# Side-chain swaps in a nanobody against a bacterial nuclease-domain protein

The target is a bacterial Phage-Barnase-EndoU-ColicinE5/D-RelE like nuclease 3 domain-containing protein.

Target sequence: MKMIYSIHHIPIRITDERLYHIISNHPELQNMDDEIEKTLTDPDLIQEGDFGELLAIRLYPKTPITENKYLVVVYKETKQDGFIITAYYTSMFSKRRKVIWKR

Starting nanobody, numbered sequentially along the chain: EVQLVESGGGLVQAGGSLRLSCAASGSTLDDSTNRWYRQAPGKQRELVASINFLDIISYVDSVKGRFTISRDNAENTLYLQMNSLKPEDTAVYYCWDSGGGGRLEAYWGQGTQVTVSS

Structure prediction before any mutation:
């Protein structure tokens, strides 16, 4: 189990089982632990989802062919702690979700 | 087990006020995100007001300036103060809690009826 502190200084957990599940569904995230951590600790923005989950979003270029992709880390956060639900790369994210924090 | 119990609904004349309460047990409301939803007859349930775990508050446009969401940590209770009530505010009002950090599911109350007569 790994703990990553959010921008709100809340410890956010990810278990090895959860990470395996995320990579099984999103194989492009294999070996992307540092990007998942960076997105959670230093996002470009955070949105709130319909079920109270949070979406930390950060833009990443892709080399050697430059290609802009957002990494979205979906997590639950309370005043005490939280946990990562899932993560994925996307070229677009919904602009209709409430933004609760922005760089 | 989390239980949310709403109270304070009733019949009120347009222009009047009501204060809804949602008493929680099995969870600590201040630790999580809490919301009020409402459902009018024949319509889908809609978000009315939200206060998140950082105390950031938001409202649907139709209630801004008239409704106030708050919570009391000592009483573990969520409130909705509803002023300047209109007939279109008539609905069943539901309390909602996102739940603790170890759980995915959110919790709903059973609802309290608010009826605003013209």
């Amino acid at each position: 189990m790994k703990m990553i502190y959010s921008i709100h200084h809340i410890p956010i957990r990810i278990t090895d089982e959860r990470l395996y599940h995320i990579i099984s569904n999103h194989p492009e995230l294999q070996n992307m632990d540092d990007e998942i951590e960076k997105t959670l600790t230093d996002p470009d923005l955070i949105q709130e989802g319909d079920f109270g989950e949070l979406l930390a979003i950060r833009l990443y270029p892709k080399t050697p062919i430059t290609e802009n992709k957002y990494l979205v880390v979906v997590y639950k956060e309370t005043k005490q702690d939280g946990f990562i639900i899932t993560a994925y790369y996307t070229s677009m994210f919904s602009k209709r979700r409430k933004v609760i924090w922005k760089r | 087990e989390v239980q949310l119990v709403e109270s304070g609904g009733g019949l009120v004349q347009a222009g009047g006020s009501l204060r809804l309460s949602c008493a929680a047990s099995g969870s600590t409301l201040d630790d999580s995100t809490n919301r009020w939803y409402r459902q009018a007859p024949g319509k889908q349930r809609e978000l009315v007001a939200s206060i998140n775990f950082l105390d950031i508050i938001s409202y649907v446009d139709s209630v801004k300036g008239r409704f106030t969401i708050s919570r009391d940590n000592a009483e573990n209770t969520l409130y909705l103060q509803m002023n300047s009530l209109k007939p279109e505010d008539t609905a069943v009002y539901y309390c909602w809690d996102s739940g603790g950090g170890g759980r995915l599911e959110a919790y709903w109350g059973q609802g309290t009826q608010v009826t605003v007569s013209s």

Every structure and every effect on binding described here comes from computation rather than experiment.

## 1. D55Y

Binder Asp55, in CDR2, only grazes target Lys79. With tyrosine in its place, predicted binding is weaker, and the starting design remains the baseline. The variant cannot be placed reliably on the target, but a small acid may suit the nearby lysine better than a bulky ring.

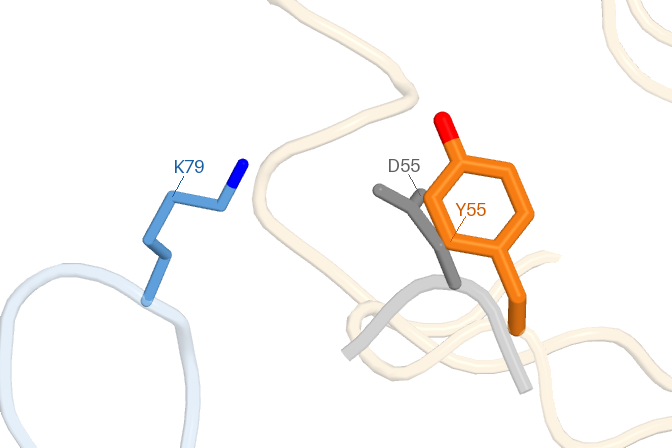
D55Y beside target Lys79, with the old side chain in gray, the new one in orange and the target in blue. Only one of the repeated predictions is pictured each time, with dashes for its possible hydrogen bonds; the text goes by what most predictions agree on, which may be fewer bonds.

## 2. D31Q/L54Q

In CDR1, binder Asp31 shares a backbone-to-backbone hydrogen bond with target Lys79, and both rests against and hydrogen-bonds to target Gln80. Binder Leu54, in CDR2, lies against target His8. Together the swaps weaken predicted binding. No dependable model results, though flexible, polar glutamines may replace a short acid and a hydrophobic contact poorly.

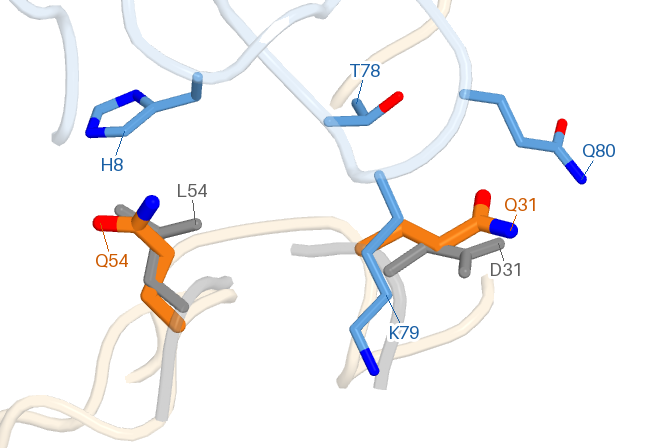
D31Q/L54Q with target His8, Thr78, Lys79 and Gln80.

## 3. R103L/E105K

Both CDR3 residues lie near target Lys76: Arg103 hydrogen-bonds to it through the backbone, while Glu105 just brushes it. Predicted binding is weaker for this pair. The new contacts are uncertain, and since leucine could in principle keep a backbone bond, the old ones offer no clear explanation.

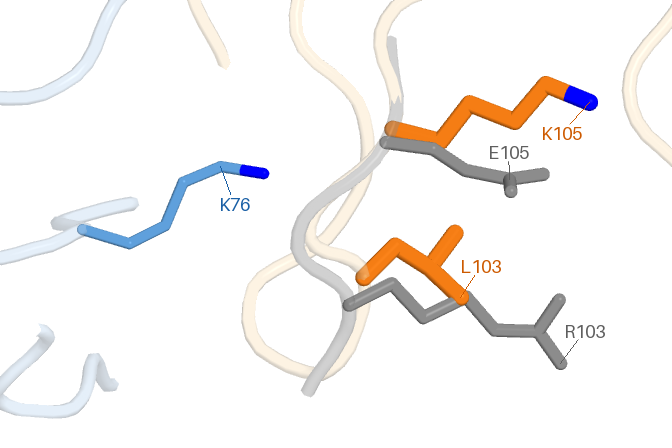
R103L/E105K beside target Lys76.

## 4. F53Y

Binder Phe53, in CDR2, nestles against target Leu54, Glu77, Thr78 and Lys79. Adding a hydroxyl leaves predicted binding about the same, and the swap is not kept. Tyr53 retains all but the Lys79 contact and hydrogen-bonds to Glu77, while binder Arg71 no longer sits near the like charge of Lys79. The new bond may only repay the cost of taking the hydroxyl out of water.

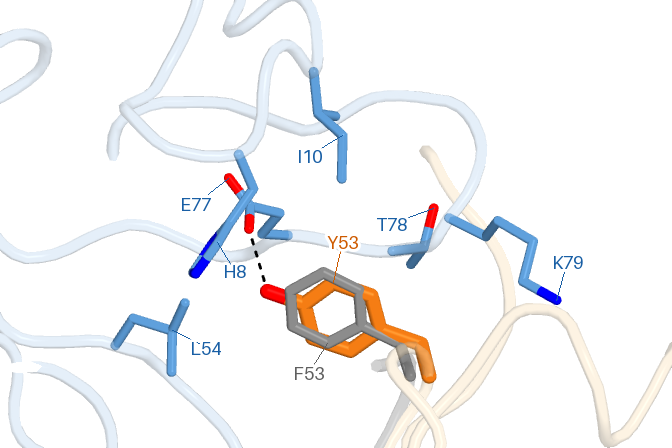
F53Y among target His8, Ile10, Leu54, Glu77, Thr78 and Lys79.

## 5. D31Q/G100Y

Binder Asp31 engages target Lys79 and Gln80, and the backbone of Gly100 in CDR3 hydrogen-bonds to target Lys76. The outcome is weaker predicted binding, with no trustworthy placement. D31Q is shared with trial 2, which casts suspicion on it, but the large tyrosine could also be responsible.

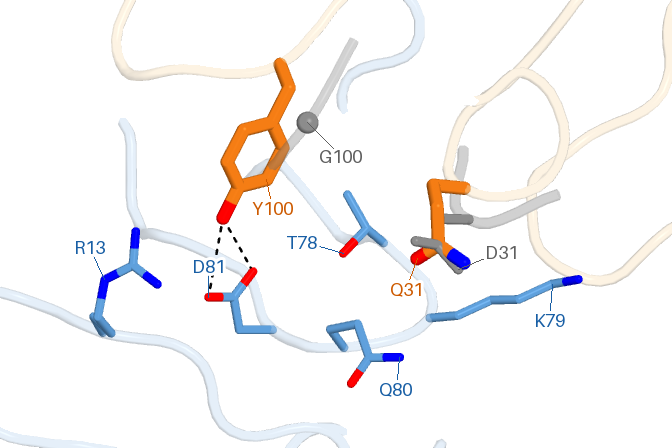
D31Q/G100Y with target Arg13, Thr78, Lys79, Gln80 and Asp81.

## 6. L54G/I56K

Binder Leu54 leans on target His8, and binder Ile56 lightly touches target Lys98 and Ile100. This variant is predicted to bind more weakly. Its contacts are unresolved, but removing two hydrophobic side chains and adding a positive charge near Lys98 are both plausible costs.

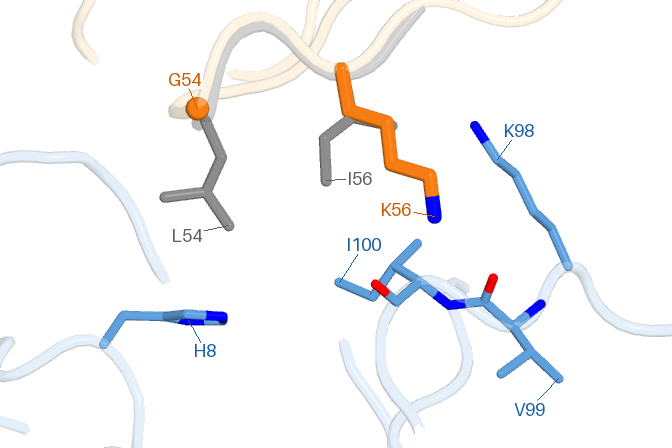
L54G/I56K laid onto the earlier design's pose, with target His8, Lys98, Val99 and Ile100.

## 7. W96Q

Trp96, in the binder's CDR3, sits against target Phe51. Glutamine here weakens predicted binding. Although the variant's position is uncertain, the likely loss is the contact between aromatic rings, which a smaller polar amide would struggle to reproduce.

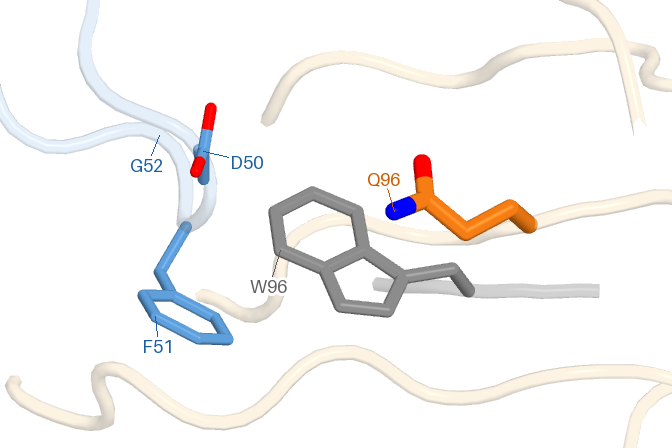
W96Q beside target Asp50, Phe51 and Gly52.

## 8. G100N

Binder Gly100 offers target Lys76 a backbone hydrogen bond. With asparagine, predicted binding is stronger, and this design becomes the baseline.

Asn100 itself only skims target Lys76 and Thr78, and binder Gly101 takes over the backbone bond. Binder Asp31 gains packing against target Lys79, as does binder Phe53 against target Ile10. Binder Arg71 is no longer close to Lys79, and binder Leu104 loses its contact with target Phe83. The benefit therefore seems indirect, perhaps a resettling of the loops.

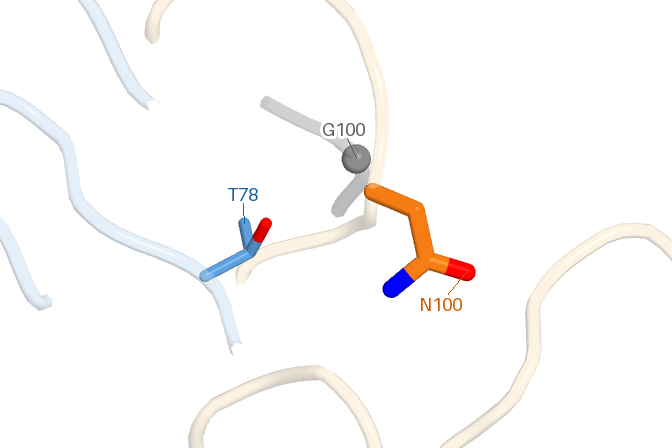
G100N beside target Thr78.

## 9. D30P/G102R

Binder Asp30 holds target Lys79 through a salt bridge and a backbone hydrogen bond, while binder Gly102 scarcely reaches target Arg13 and Phe83. The pair strengthens predicted binding, and both swaps enter the baseline.

Pro30 keeps only a faint contact with Lys79. Arg102 forms a salt bridge with target Asp81, despite lying near the like charge of Arg13, and binder Ser58 settles against target Lys98. The new bridge may outweigh the lost one, or proline may stiffen CDR1 usefully; this trial cannot separate the two.

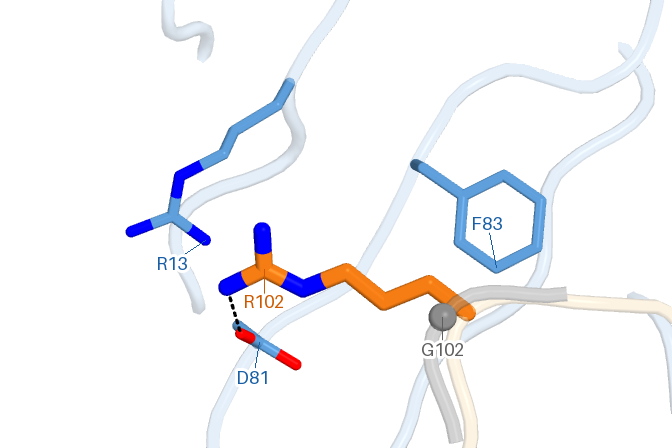
G102R with target Arg13, Asp81 and Phe83.

## 10. D31K

In the baseline, binder Asp31 lies against target Lys79, and their backbones share a hydrogen bond. Reversing the charge makes predicted binding much weaker. No reliable structure emerges, but repulsion between the two lysines, in place of an attraction, is a reasonable inference.

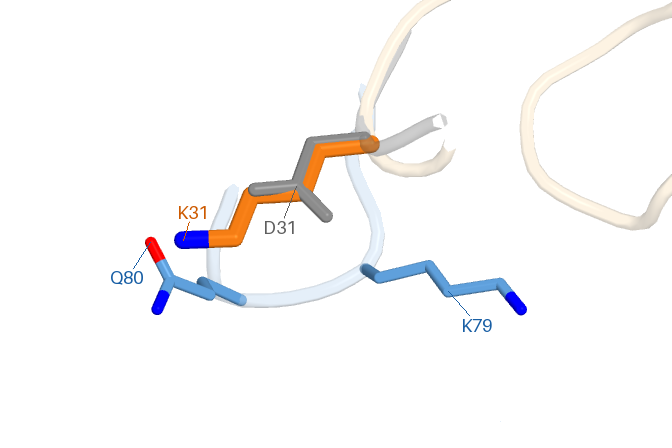
D31K beside target Lys79 and Gln80.

## 11. T33N/G101A

Binder Thr33 has a marginal contact with target Glu48, and the backbone of binder Gly101 bonds to target Lys76. Predicted binding is far weaker after these swaps, and the complex is poorly defined. Position 101 may need a backbone shape that favors glycine, although T33N cannot be excluded as the cause.

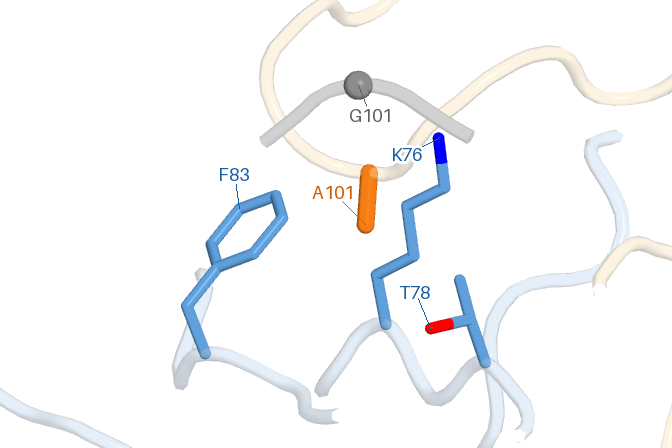
G101A laid onto the earlier design's pose, with target Lys76, Thr78 and Phe83.

## 12. D31S/L54T

Small hydroxyl-bearing residues replace binder Asp31, which meets target Lys79, and binder Leu54, which meets target His8. The result is weaker predicted binding.

Ser31 keeps the backbone bond to Lys79 and adds a hydrogen bond to target Gln80, but no longer packs against the lysine. Thr54 still touches His8, now joined by binder Phe53. With so much preserved, the cost may lie in the lost negative charge, the smaller hydrophobic surface, or both.

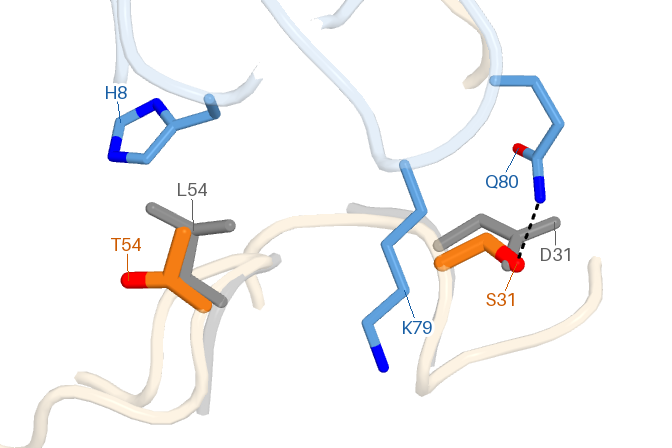
D31S/L54T with target His8, Lys79 and Gln80.

## 13. G101E/R102V

Binder Gly101 makes a backbone bond to target Lys76, and binder Arg102 pairs with target Asp81 close to target Arg13. Binding is predicted to be weaker than for the baseline.

Glu101 only grazes target Lys76 and Phe83, while Val102 trades the salt bridge for packing against Phe83. Binder Gly99 also loses a backbone bond to Lys76, and binder Ser58 leaves target Lys98. These losses apparently outweigh a new salt bridge from binder Asp55 to target Lys79 and a contact between binder Phe53 and target His8.

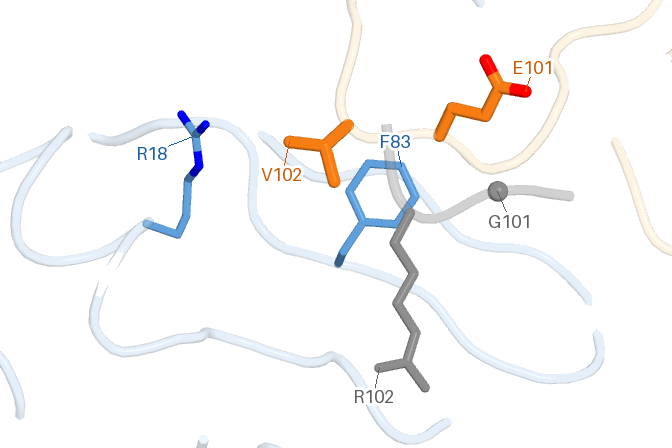
G101E/R102V with the old binder laid onto the new pose, showing target Arg18 and Phe83.

## 14. L54P/S58F

In CDR2, Leu54 rests on target His8 and Ser58 on target Lys98. This pair yields much weaker predicted binding and no credible arrangement of the complex. Proline may distort the loop, or phenylalanine may be too large for the space beside Lys98.

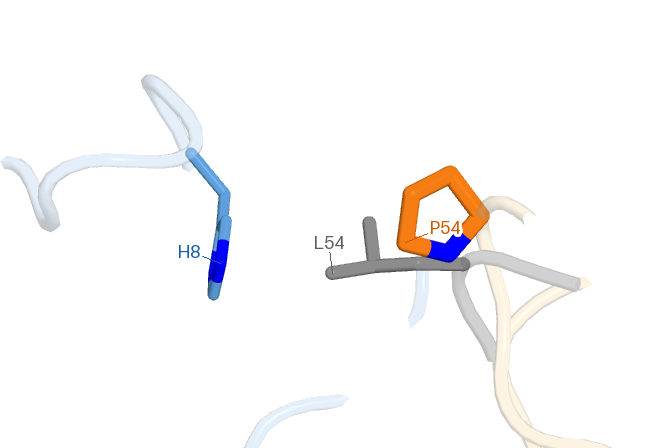
L54P laid onto the earlier design's pose, beside target His8.

## 15. N100G/R102G

Binder Asn100, just touching target Lys76 and Thr78, and binder Arg102, bridged to target Asp81 near Arg13, both revert to glycine. Predicted binding becomes far weaker, and the new contacts cannot be assigned. Only D30P now distinguishes this variant from the start, so the proline alone does not sustain the earlier gains. The restored run of glycines may leave CDR3 too flexible, besides removing the salt bridge.

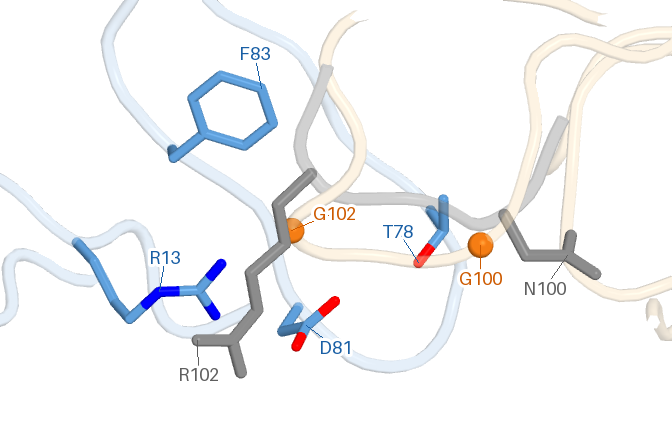
N100G/R102G with target Arg13, Thr78, Asp81 and Phe83.

## 16. F53Y/E105K

In the baseline, binder Phe53 contacts target Ile10, Leu54, Glu77 and Thr78, and binder Glu105 forms a salt bridge with target Lys76. Predicted binding is stronger with both swaps, and they are carried forward.

Tyr53 keeps the packing and hydrogen-bonds to Glu77, whereas Lys105 hardly contacts Lys76. The backbone bonds from binder Gly99 and Gly101 to Lys76 give way to one from Asn100. The Gly101 backbone now bonds to target Arg13, and binder Asp31 to target Gln80. F53Y was neutral in trial 4 and E105K belonged to an unfavorable pair in trial 3, so the gain probably depends on their combination or on the swaps adopted since.

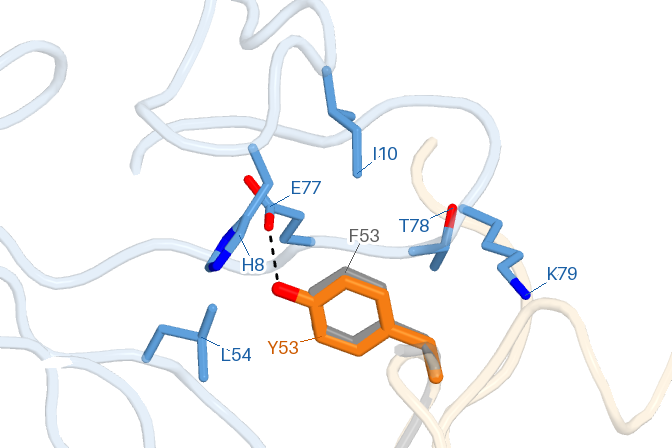
F53Y among target His8, Ile10, Leu54, Glu77, Thr78 and Lys79.

## 17. Y53R/S98G

Binder Tyr53 lies against target Ile10, Leu54, Glu77 and Thr78 and hydrogen-bonds to Glu77, while the backbone of binder Ser98 bonds to target Lys76. The swaps leave predicted binding much weaker, and the baseline stands. The variant has no reliable model. Arginine may fit poorly where either aromatic ring serves, and another glycine may loosen CDR3.

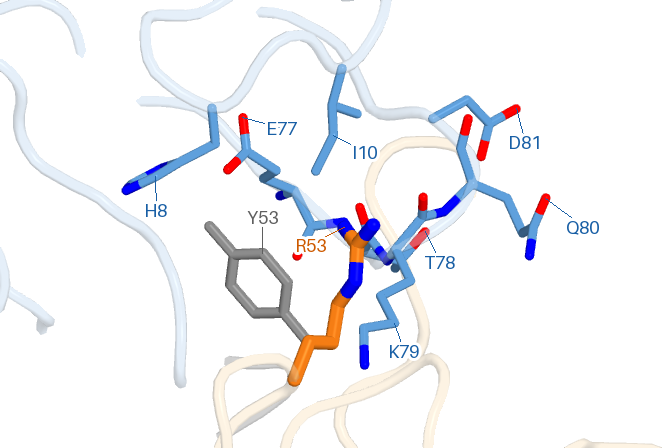
Y53R laid onto the earlier design's pose, with target His8, Ile10, Glu77, Thr78, Lys79, Gln80 and Asp81.

## The resulting design and what the predictions favor

The best design is that of trial 16, carrying D30P/F53Y/G100N/G102R/E105K. Its predicted binding is much stronger than that of the start, and its interface is modelled with moderate confidence.

Final sequence: EVQLVESGGGLVQAGGSLRLSCAASGSTLPDSTNRWYRQAPGKQRELVASINYLDIISYVDSVKGRFTISRDNAENTLYLQMNSLKPEDTAVYYCWDSGNGRRLKAYWGQGTQVTVSS

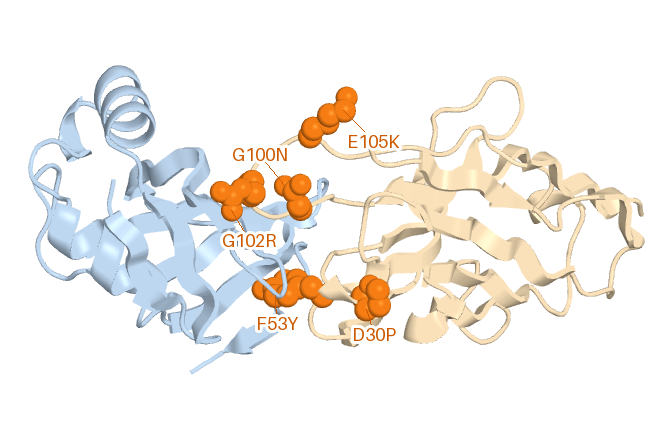
The whole final complex, with the target in pale blue, the binder in pale orange and side chains that differ from the start as orange spheres.

The predictions favor aromatic side chains at two binder positions: tyrosine or phenylalanine at 53, against target Ile10, Leu54, Glu77 and Thr78, and tryptophan at 96, against target Phe51. They also favor aspartate at 31, beside target Lys79 and Gln80. Leucine at 54 appears to suit target His8, although it is only ever changed alongside another residue.

In CDR3, the backbone does much of the modelled work, with Ser98, Asn100 and Arg103 bonding to target Lys76 and Gly101 to target Arg13. The favored loop has asparagine at 100, glycine at 101 and arginine at 102. Only the asparagine is tested alone, and the arginine's bridge to target Asp81 is not among the final contacts.

Other contacts are supported mainly by the final model. Binder Arg35 forms a salt bridge with target Glu48 and bonds to the backbone of target Gly49 and Asp50, and binder Asn52 also bonds to Glu48. Binder Ile56 meets target Ile100, binder Ser58 meets target Lys98, and binder Leu104 covers target Phe83 and Ile85.

Single swaps argue against lysine at binder position 31, tyrosine at 55 and glutamine at 96. Paired swaps suggest, less firmly, avoiding arginine at 53, glycine, proline or polar residues at 54, a bulky ring at 58, any replacement of Gly101, and additional glycines in CDR3.